The target is a bacterial cytochrome c.

Target sequence: MIAEVEVVSKADYDKWLLSSAGPAEGESLADYGAGLYKKNACFTCHSLDGSSMPGPTWKGLWGTKRQFADGSSAVVDENYIRESILNPQAKIVQGFQPVMPAFQGILQEKEIEALIEFIKTVQ

Starting nanobody, numbered sequentially along the chain, as is the target: QVQLVESGGGLVQAGGTLKLSCAASGSISSFQLVAWYRQAPGKQRELVASIIILGIINYADSVKGRFTISKDNAENTLYLRMNSLKPEDTAVYYCKAMGDEDDDIYEYWGQGTQVTVSS

A model of the two together, with the target as the first chain:
Amino acid sequence: MIAEVEVVSKADYDKWLLSSAGPAEGESLADYGAGLYKKNACFTCHSLDGSSMPGPTWKGLWGTKRQFADGSSAVVDENYIRESILNPQAKIVQGFQPVMPAFQGILQEKEIEALIEFIKTVQ
Amino acid sequence: QVQLVESGGGLVQAGGTLKLSCAASGSISSFQLVAWYRQAPGKQRELVASIIILGIINYADSVKGRFTISKDNAENTLYLRMNSLKPEDTAVYYCKAMGDEDDDIYEYWGQGTQVTVSS
Repeated sequence: MIAEVEVVSKADYDKWLLSSAGPAEGESLADYGAGLYKKNACFTCHSLDGSSMPGPTWKGLWGTKRQFADGSSAVVDENYIRESILNPQAKIVQGFQPVMPAFQGILQEKEIEALIEFIKTVQ
Repeated sequence: QVQLVESGGGLVQAGGTLKLSCAASGSISSFQLVAWYRQAPGKQRELVASIIILGIINYADSVKGRFTISKDNAENTLYLRMNSLKPEDTAVYYCKAMGDEDDDIYEYWGQGTQVTVSS
């Protein structure tokens, strides 16, 4: 079997490498986060409309009190979301299985900031 | 346009077994989530079991250990094997698939298949 390889210019290759470099000029951090929600397949587990999914809905999430399987709770703030993305096993949301993958080393700080800003907009 | 068609529902006595199938008109391997939902009379539709991309499987607590979700990419079919059925499992069961196409998130639902568990 012969695999077909596309030959691209150095400029096109460099452009491809920078496609994940951050928000486009004029793009809000929240809009960039909406794109990351799709790009990282967050939508397969986190609804924006409250419907039942493998993970908790993001509808109205920001600023609410989250209950955990161990009986503890926390307010959904920036630190909570960051921990959930980087170390989802640290606090298991009550009623959900611990199936969210850890994004440590996968998502960059700017991307995490963008997801947080997006989550703030989801009503 | 993908169509999902469920089959395998029916009437069964408590303790029995059923196997549901969901045939897809397109490639099931291209979906980022495939799942079974159910809706009992007077209740909201609830997630029963799911397979997300990377093969991660999730079950509702009420069916864990009794139900098994699986898929066959070659036959483009999603399955739900239901063991130790209870009257509480009586519902219409729906197949769902989700993916990403042309910068939009899309989802498809089947028409549903009735499962009735008699005491």

All structures and binding effects described here come from computation, and none has been measured.

Round 1: What happens when the binder's CDR2 takes two swaps, Ser50 to Asn and Asn58 to His? Ser50 grazes the target's Pro54, and Asn58 rests against it.

Result: A large predicted loss, so the starting design remains the running best. No reliable binding pose emerges. Both new side chains are bigger and may crowd Pro54, but their effects cannot be separated.

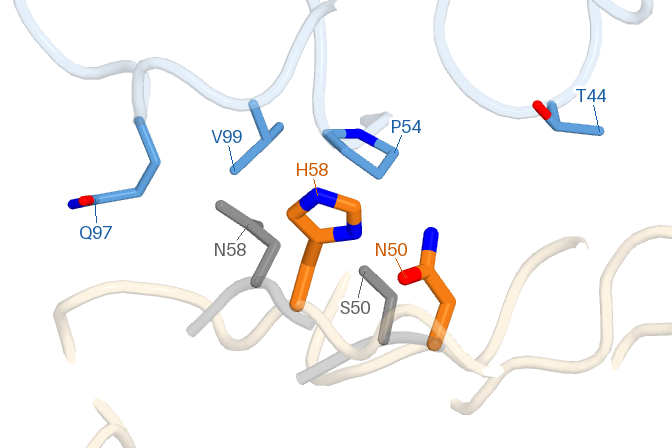
Ser50 to Asn and Asn58 to His near the target's Thr44, Pro54, Gln97 and Val99, with old side chains gray, new ones orange and target residues blue. In every panel, a dashed line is a polar contact in that particular model; some don't hold up in repeat predictions, and the text doesn't count them.

Round 2: How does Ile105 to Phe fare? This CDR3 isoleucine lies against the target's Tyr37, Lys38 and Phe43.

Result: The predicted loss is large, and the swap is dropped. The binder cannot be placed with confidence. Phenylalanine is also hydrophobic, so its broad, flat ring may be the problem.

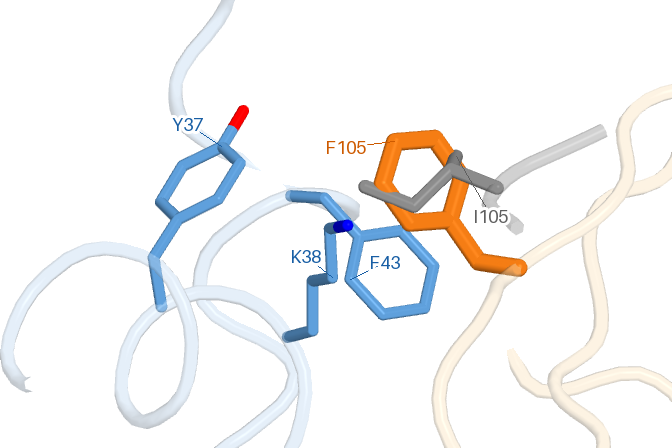
Ile105 to Phe, with the target's Tyr37, Lys38 and Phe43.

Round 3: What about Tyr59 to Ser together with Ile105 to Glu? Tyr59, in CDR2, hydrogen-bonds through its backbone to the target's Gln97, while Ile105 meets the target's Tyr37, Lys38 and Phe43.

Result: The pair brings a large predicted loss and is discarded. The pose is too uncertain to read. A charged glutamate may suit the aromatic patch poorly, though neither swap is tested alone.

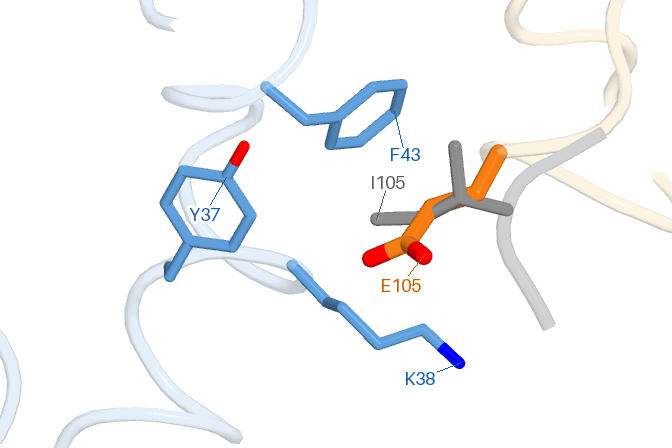
Ile105 to Glu beside the target's Tyr37, Lys38 and Phe43.

Round 4: What does Asn58 to Pro do where the binder leans on the target's Pro54?

Result: Predicted binding is about the same, and Asn58 stays. The proline also rests on Pro54, suggesting that this contact does not need asparagine's amide.

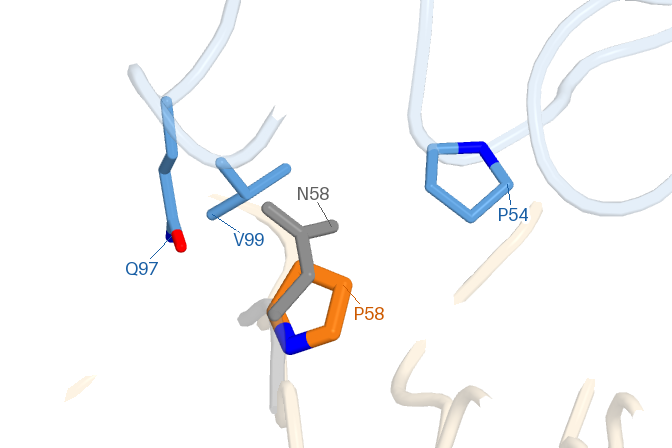
Asn58 to Pro, with the target's Pro54, Gln97 and Val99.

Round 5: What follows from Asp100 to Leu in CDR3? The aspartate sits against the target's Phe43.

Result: A predicted gain, making this design the running best. Leucine keeps the Phe43 contact and also reaches the target's Lys38. A nonpolar side chain probably suits the ring and the lysine's hydrocarbon stem better than a carboxylate, which is costly to shield from water.

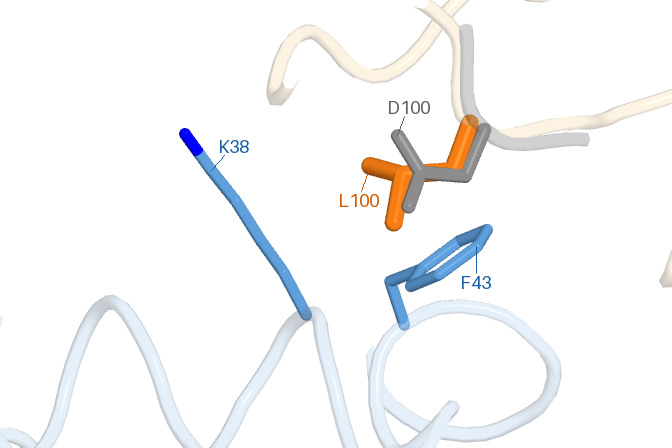
Asp100 to Leu next to the target's Lys38 and Phe43.

Round 6: How does the design respond to Gln32 to Glu? This CDR1 glutamine touches the target's Phe43.

Result: Little predicted change, so the swap is not kept. Glutamate touches both Phe43 and Thr44 on the target. Its shape resembles glutamine's, and the added charge and contact seem to bring no net benefit.

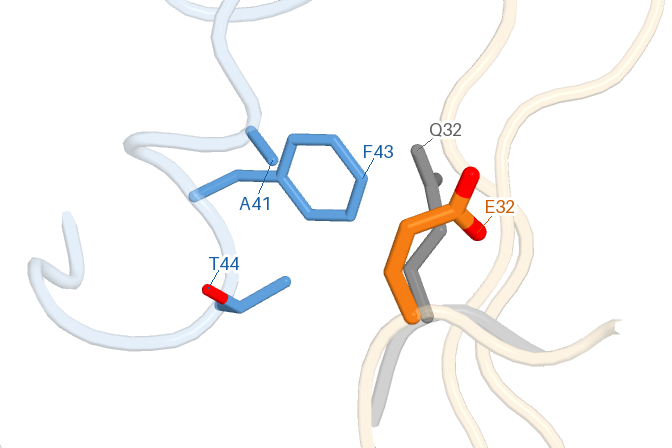
Gln32 to Glu, with the target's Ala41, Phe43 and Thr44.

Round 7: What comes of Ser50 to Met, at the CDR2 position that just brushes the target's Pro54?

Result: The swap is set aside after a large predicted loss. Methionine reaches the target's Cys45 and Val99, and the binder's Ile53, Ile56 and Met98 pick up the target's Ala41, Pro101 and Thr44, respectively. However, the binder's framework Tyr37 and Leu47 lose their hydrogen bonds to the target's Ser52, and that tyrosine no longer rests against it. The longer side chain probably pushes the binder off this anchor, and the new contacts fail to compensate.

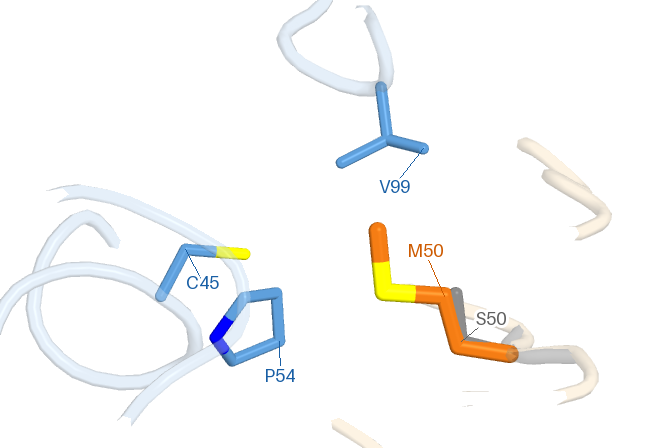
Ser50 to Met, with the old binder overlaid on the new pose and the target's Cys45, Pro54 and Val99 drawn.

Round 8: What is the effect of Ile56 to Thr? This CDR2 residue lies on the target's Val99.

Result: The prediction hardly moves, and Ile56 is retained. Threonine still meets Val99, perhaps because it is branched like isoleucine and keeps a methyl group.

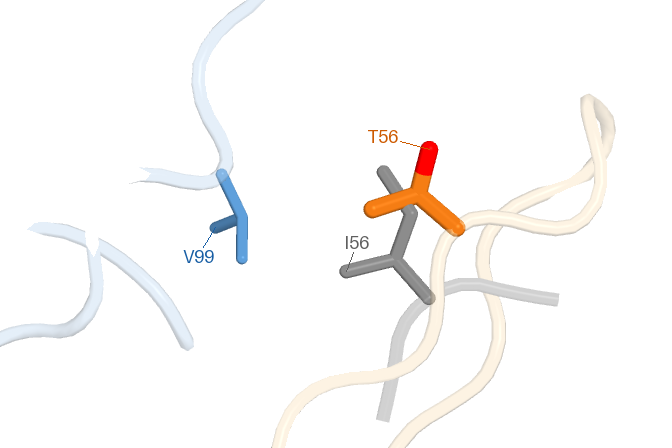
Ile56 to Thr beside the target's Val99.

Round 9: What happens with Tyr59 to Ile, where the binder's backbone bonds to the target's Gln97?

Result: No appreciable predicted gain or loss, so the running best stands. Isoleucine makes the same backbone hydrogen bond, which evidently does not require the aromatic ring.

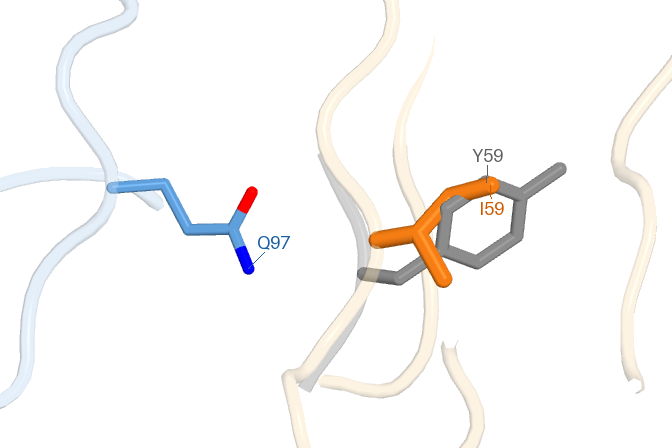
Tyr59 to Ile, with the target's Gln97.

Round 10: And Tyr59 to Met, at that same link to the target's Gln97?

Result: Predicted binding again holds level, and tyrosine stays. The backbone bond persists with this flexible side chain too, so the position seems to have some latitude.

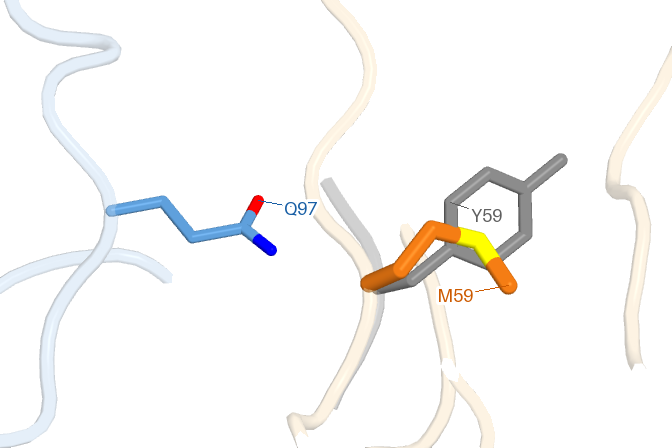
Tyr59 to Met, with the target's Gln97.

Round 11: How do Asp104 to Glu and Tyr106 to Glu fare together? Neither original CDR3 residue touches the target consistently.

Result: The pair yields a predicted gain and joins Leu100 in the running best. Glu104 only skims the target's Lys38, and Glu106 has no lasting contact. Longer reach or extra negative charge near the lysine might help, but the contacts explain little, and neither swap can take sole credit.

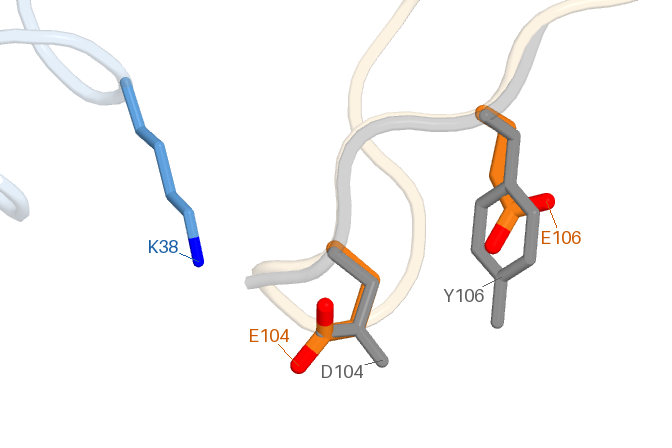
Asp104 to Glu and Tyr106 to Glu, with the target's Lys38.

Round 12: What does Asp103 to Ser change? The backbone of this CDR3 residue hydrogen-bonds to the target's Lys38.

Result: The two designs are predicted to bind about equally, and Asp103 remains. Serine preserves the backbone bond, which suggests the aspartate's charge adds little.

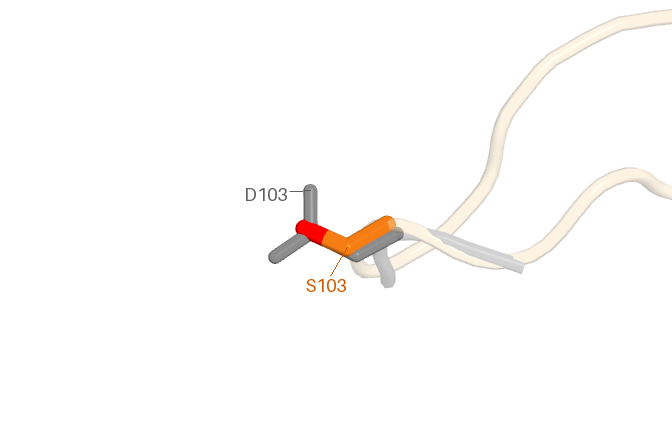
Asp103 to Ser, with no target residue near enough to be drawn.

Round 13: What about Tyr59 to His combined with Lys96 to Tyr? Tyr59 makes the backbone bond to the target's Gln97, and Lys96, at the base of CDR3, lightly touches the target's Met53.

Result: A large predicted loss, and both are discarded. No dependable pose is found. Since position 59 tolerates other swaps, the bulky tyrosine at 96 is a suspect, but histidine is not cleared.

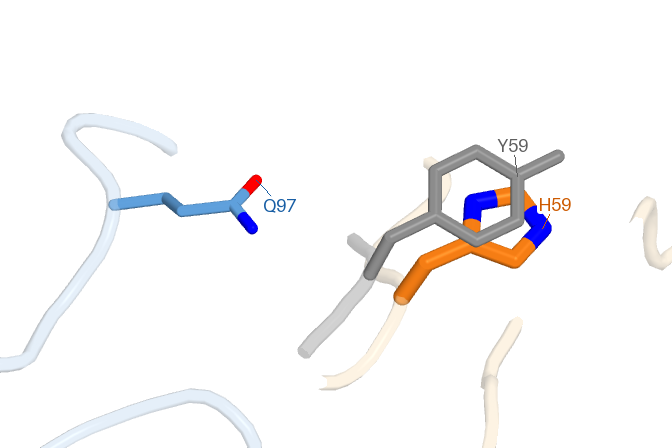
Tyr59 to His near the target's Gln97.

Round 14: How does Leu33 to Glu play out? In the running best, this CDR1 leucine nestles against the target's Thr44 and Pro54.

Result: The predicted loss is large, so Leu33 stays. The modelled complex becomes unreliable, plausibly because a charge replaces a nonpolar contact with no positive partner to offset it.

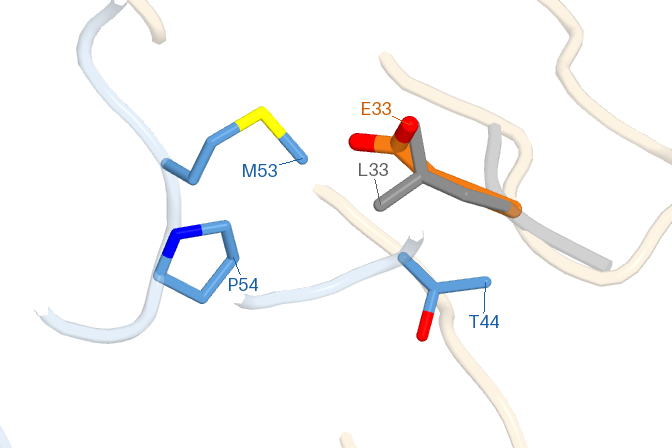
Leu33 to Glu, with the target's Thr44, Met53 and Pro54.

Round 15: What results from Gly99 to Arg? This CDR3 glycine makes only glancing contact with the target's Phe43.

Result: A predicted gain, and Arg99 enters the running best. Arginine likewise only grazes Phe43, while the binder's Ile105 loses touch with the target's Tyr37. These contacts do not account for the gain, although replacing glycine might steady the loop.

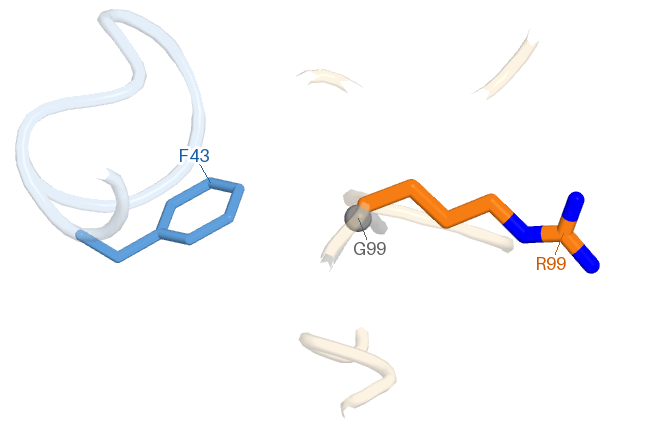
Gly99 to Arg beside the target's Phe43.

Round 16: What happens with Tyr59 to Asn plus Ile105 to Trp? Tyr59 bonds through its backbone to the target's Gln97, and Ile105 now lies against the target's Lys38 and Phe43.

Result: The combination gives a large predicted loss and is not adopted. Tryptophan spans the target's Tyr37, Lys38, Phe43 and Leu48, and the binder's Glu104 forms a salt bridge with Lys38. Yet Asn59 loses the hydrogen bond and hardly reaches Gln97. The big ring may shift the binder, or asparagine may disturb its own stretch of backbone; the pairing leaves this open.

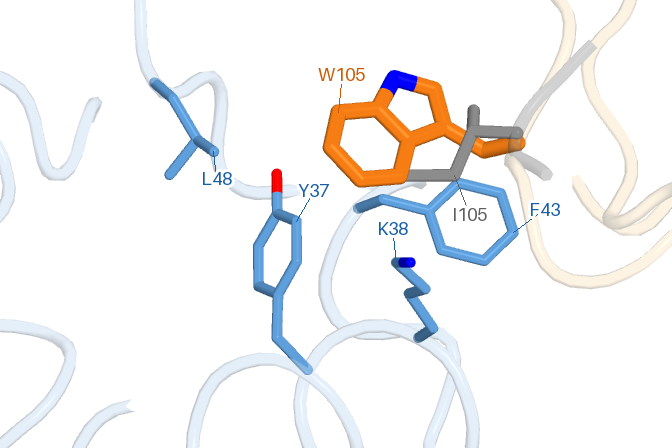
Ile105 to Trp among the target's Tyr37, Lys38, Phe43 and Leu48.

The best design overall comes from round 15 and carries Gly99 to Arg, Asp100 to Leu, Asp104 to Glu and Tyr106 to Glu. It shows a large predicted gain over the start, with a confidently modelled interface.

Final sequence: QVQLVESGGGLVQAGGTLKLSCAASGSISSFQLVAWYRQAPGKQRELVASIIILGIINYADSVKGRFTISKDNAENTLYLRMNSLKPEDTAVYYCKAMRLEDDEIEEYWGQGTQVTVSS

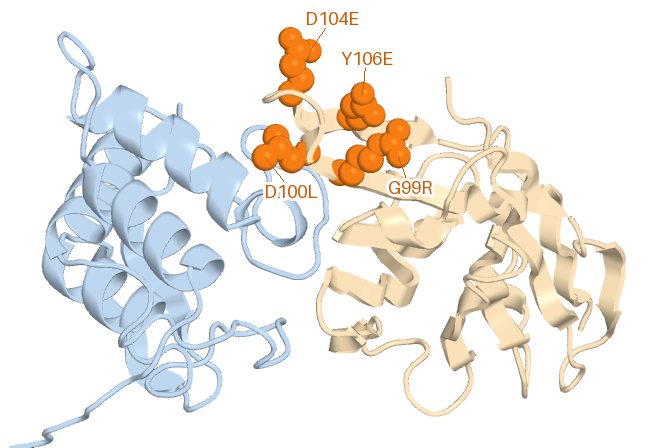
The whole final complex, with the target pale blue, the binder pale orange and side chains that differ from the start as orange spheres.

What does this target want from a binder? The predictions favor nonpolar side chains against its helical patch around Lys38 and Phe43, supplied by the binder's Met98, Leu100 and Ile105. Leucine is preferred to aspartate at 100, and every design that replaces Ile105 suffers a large predicted loss, though only phenylalanine is tried alone. The binder's Leu33 covers the target's Thr44 and is best kept nonpolar, while its Ile52 covers the target's Cys45.

Along the target's loops, the predictions favor preserving the hydrogen bonds from the binder's Tyr37 and Leu47 to Ser52, with Leu47 also resting on Met53 and Pro54. A small residue at binder position 50 appears to protect that arrangement. There is more freedom at binder position 56 (Ile or Thr against the target's Val99) and 58 (Asn or Pro against its Pro54). The same holds at 59 (Tyr, Ile or Met) and 103 (Asp or Ser), whose backbones bond to the target's Gln97 and Lys38.

Arg99 and the Glu104 and Glu106 pair are also favored in the binder, for less clear reasons. The predictions argue against bulk at 50, an aromatic ring at 105, a negative charge at 33, and extra contacts that come at the cost of existing hydrogen bonds.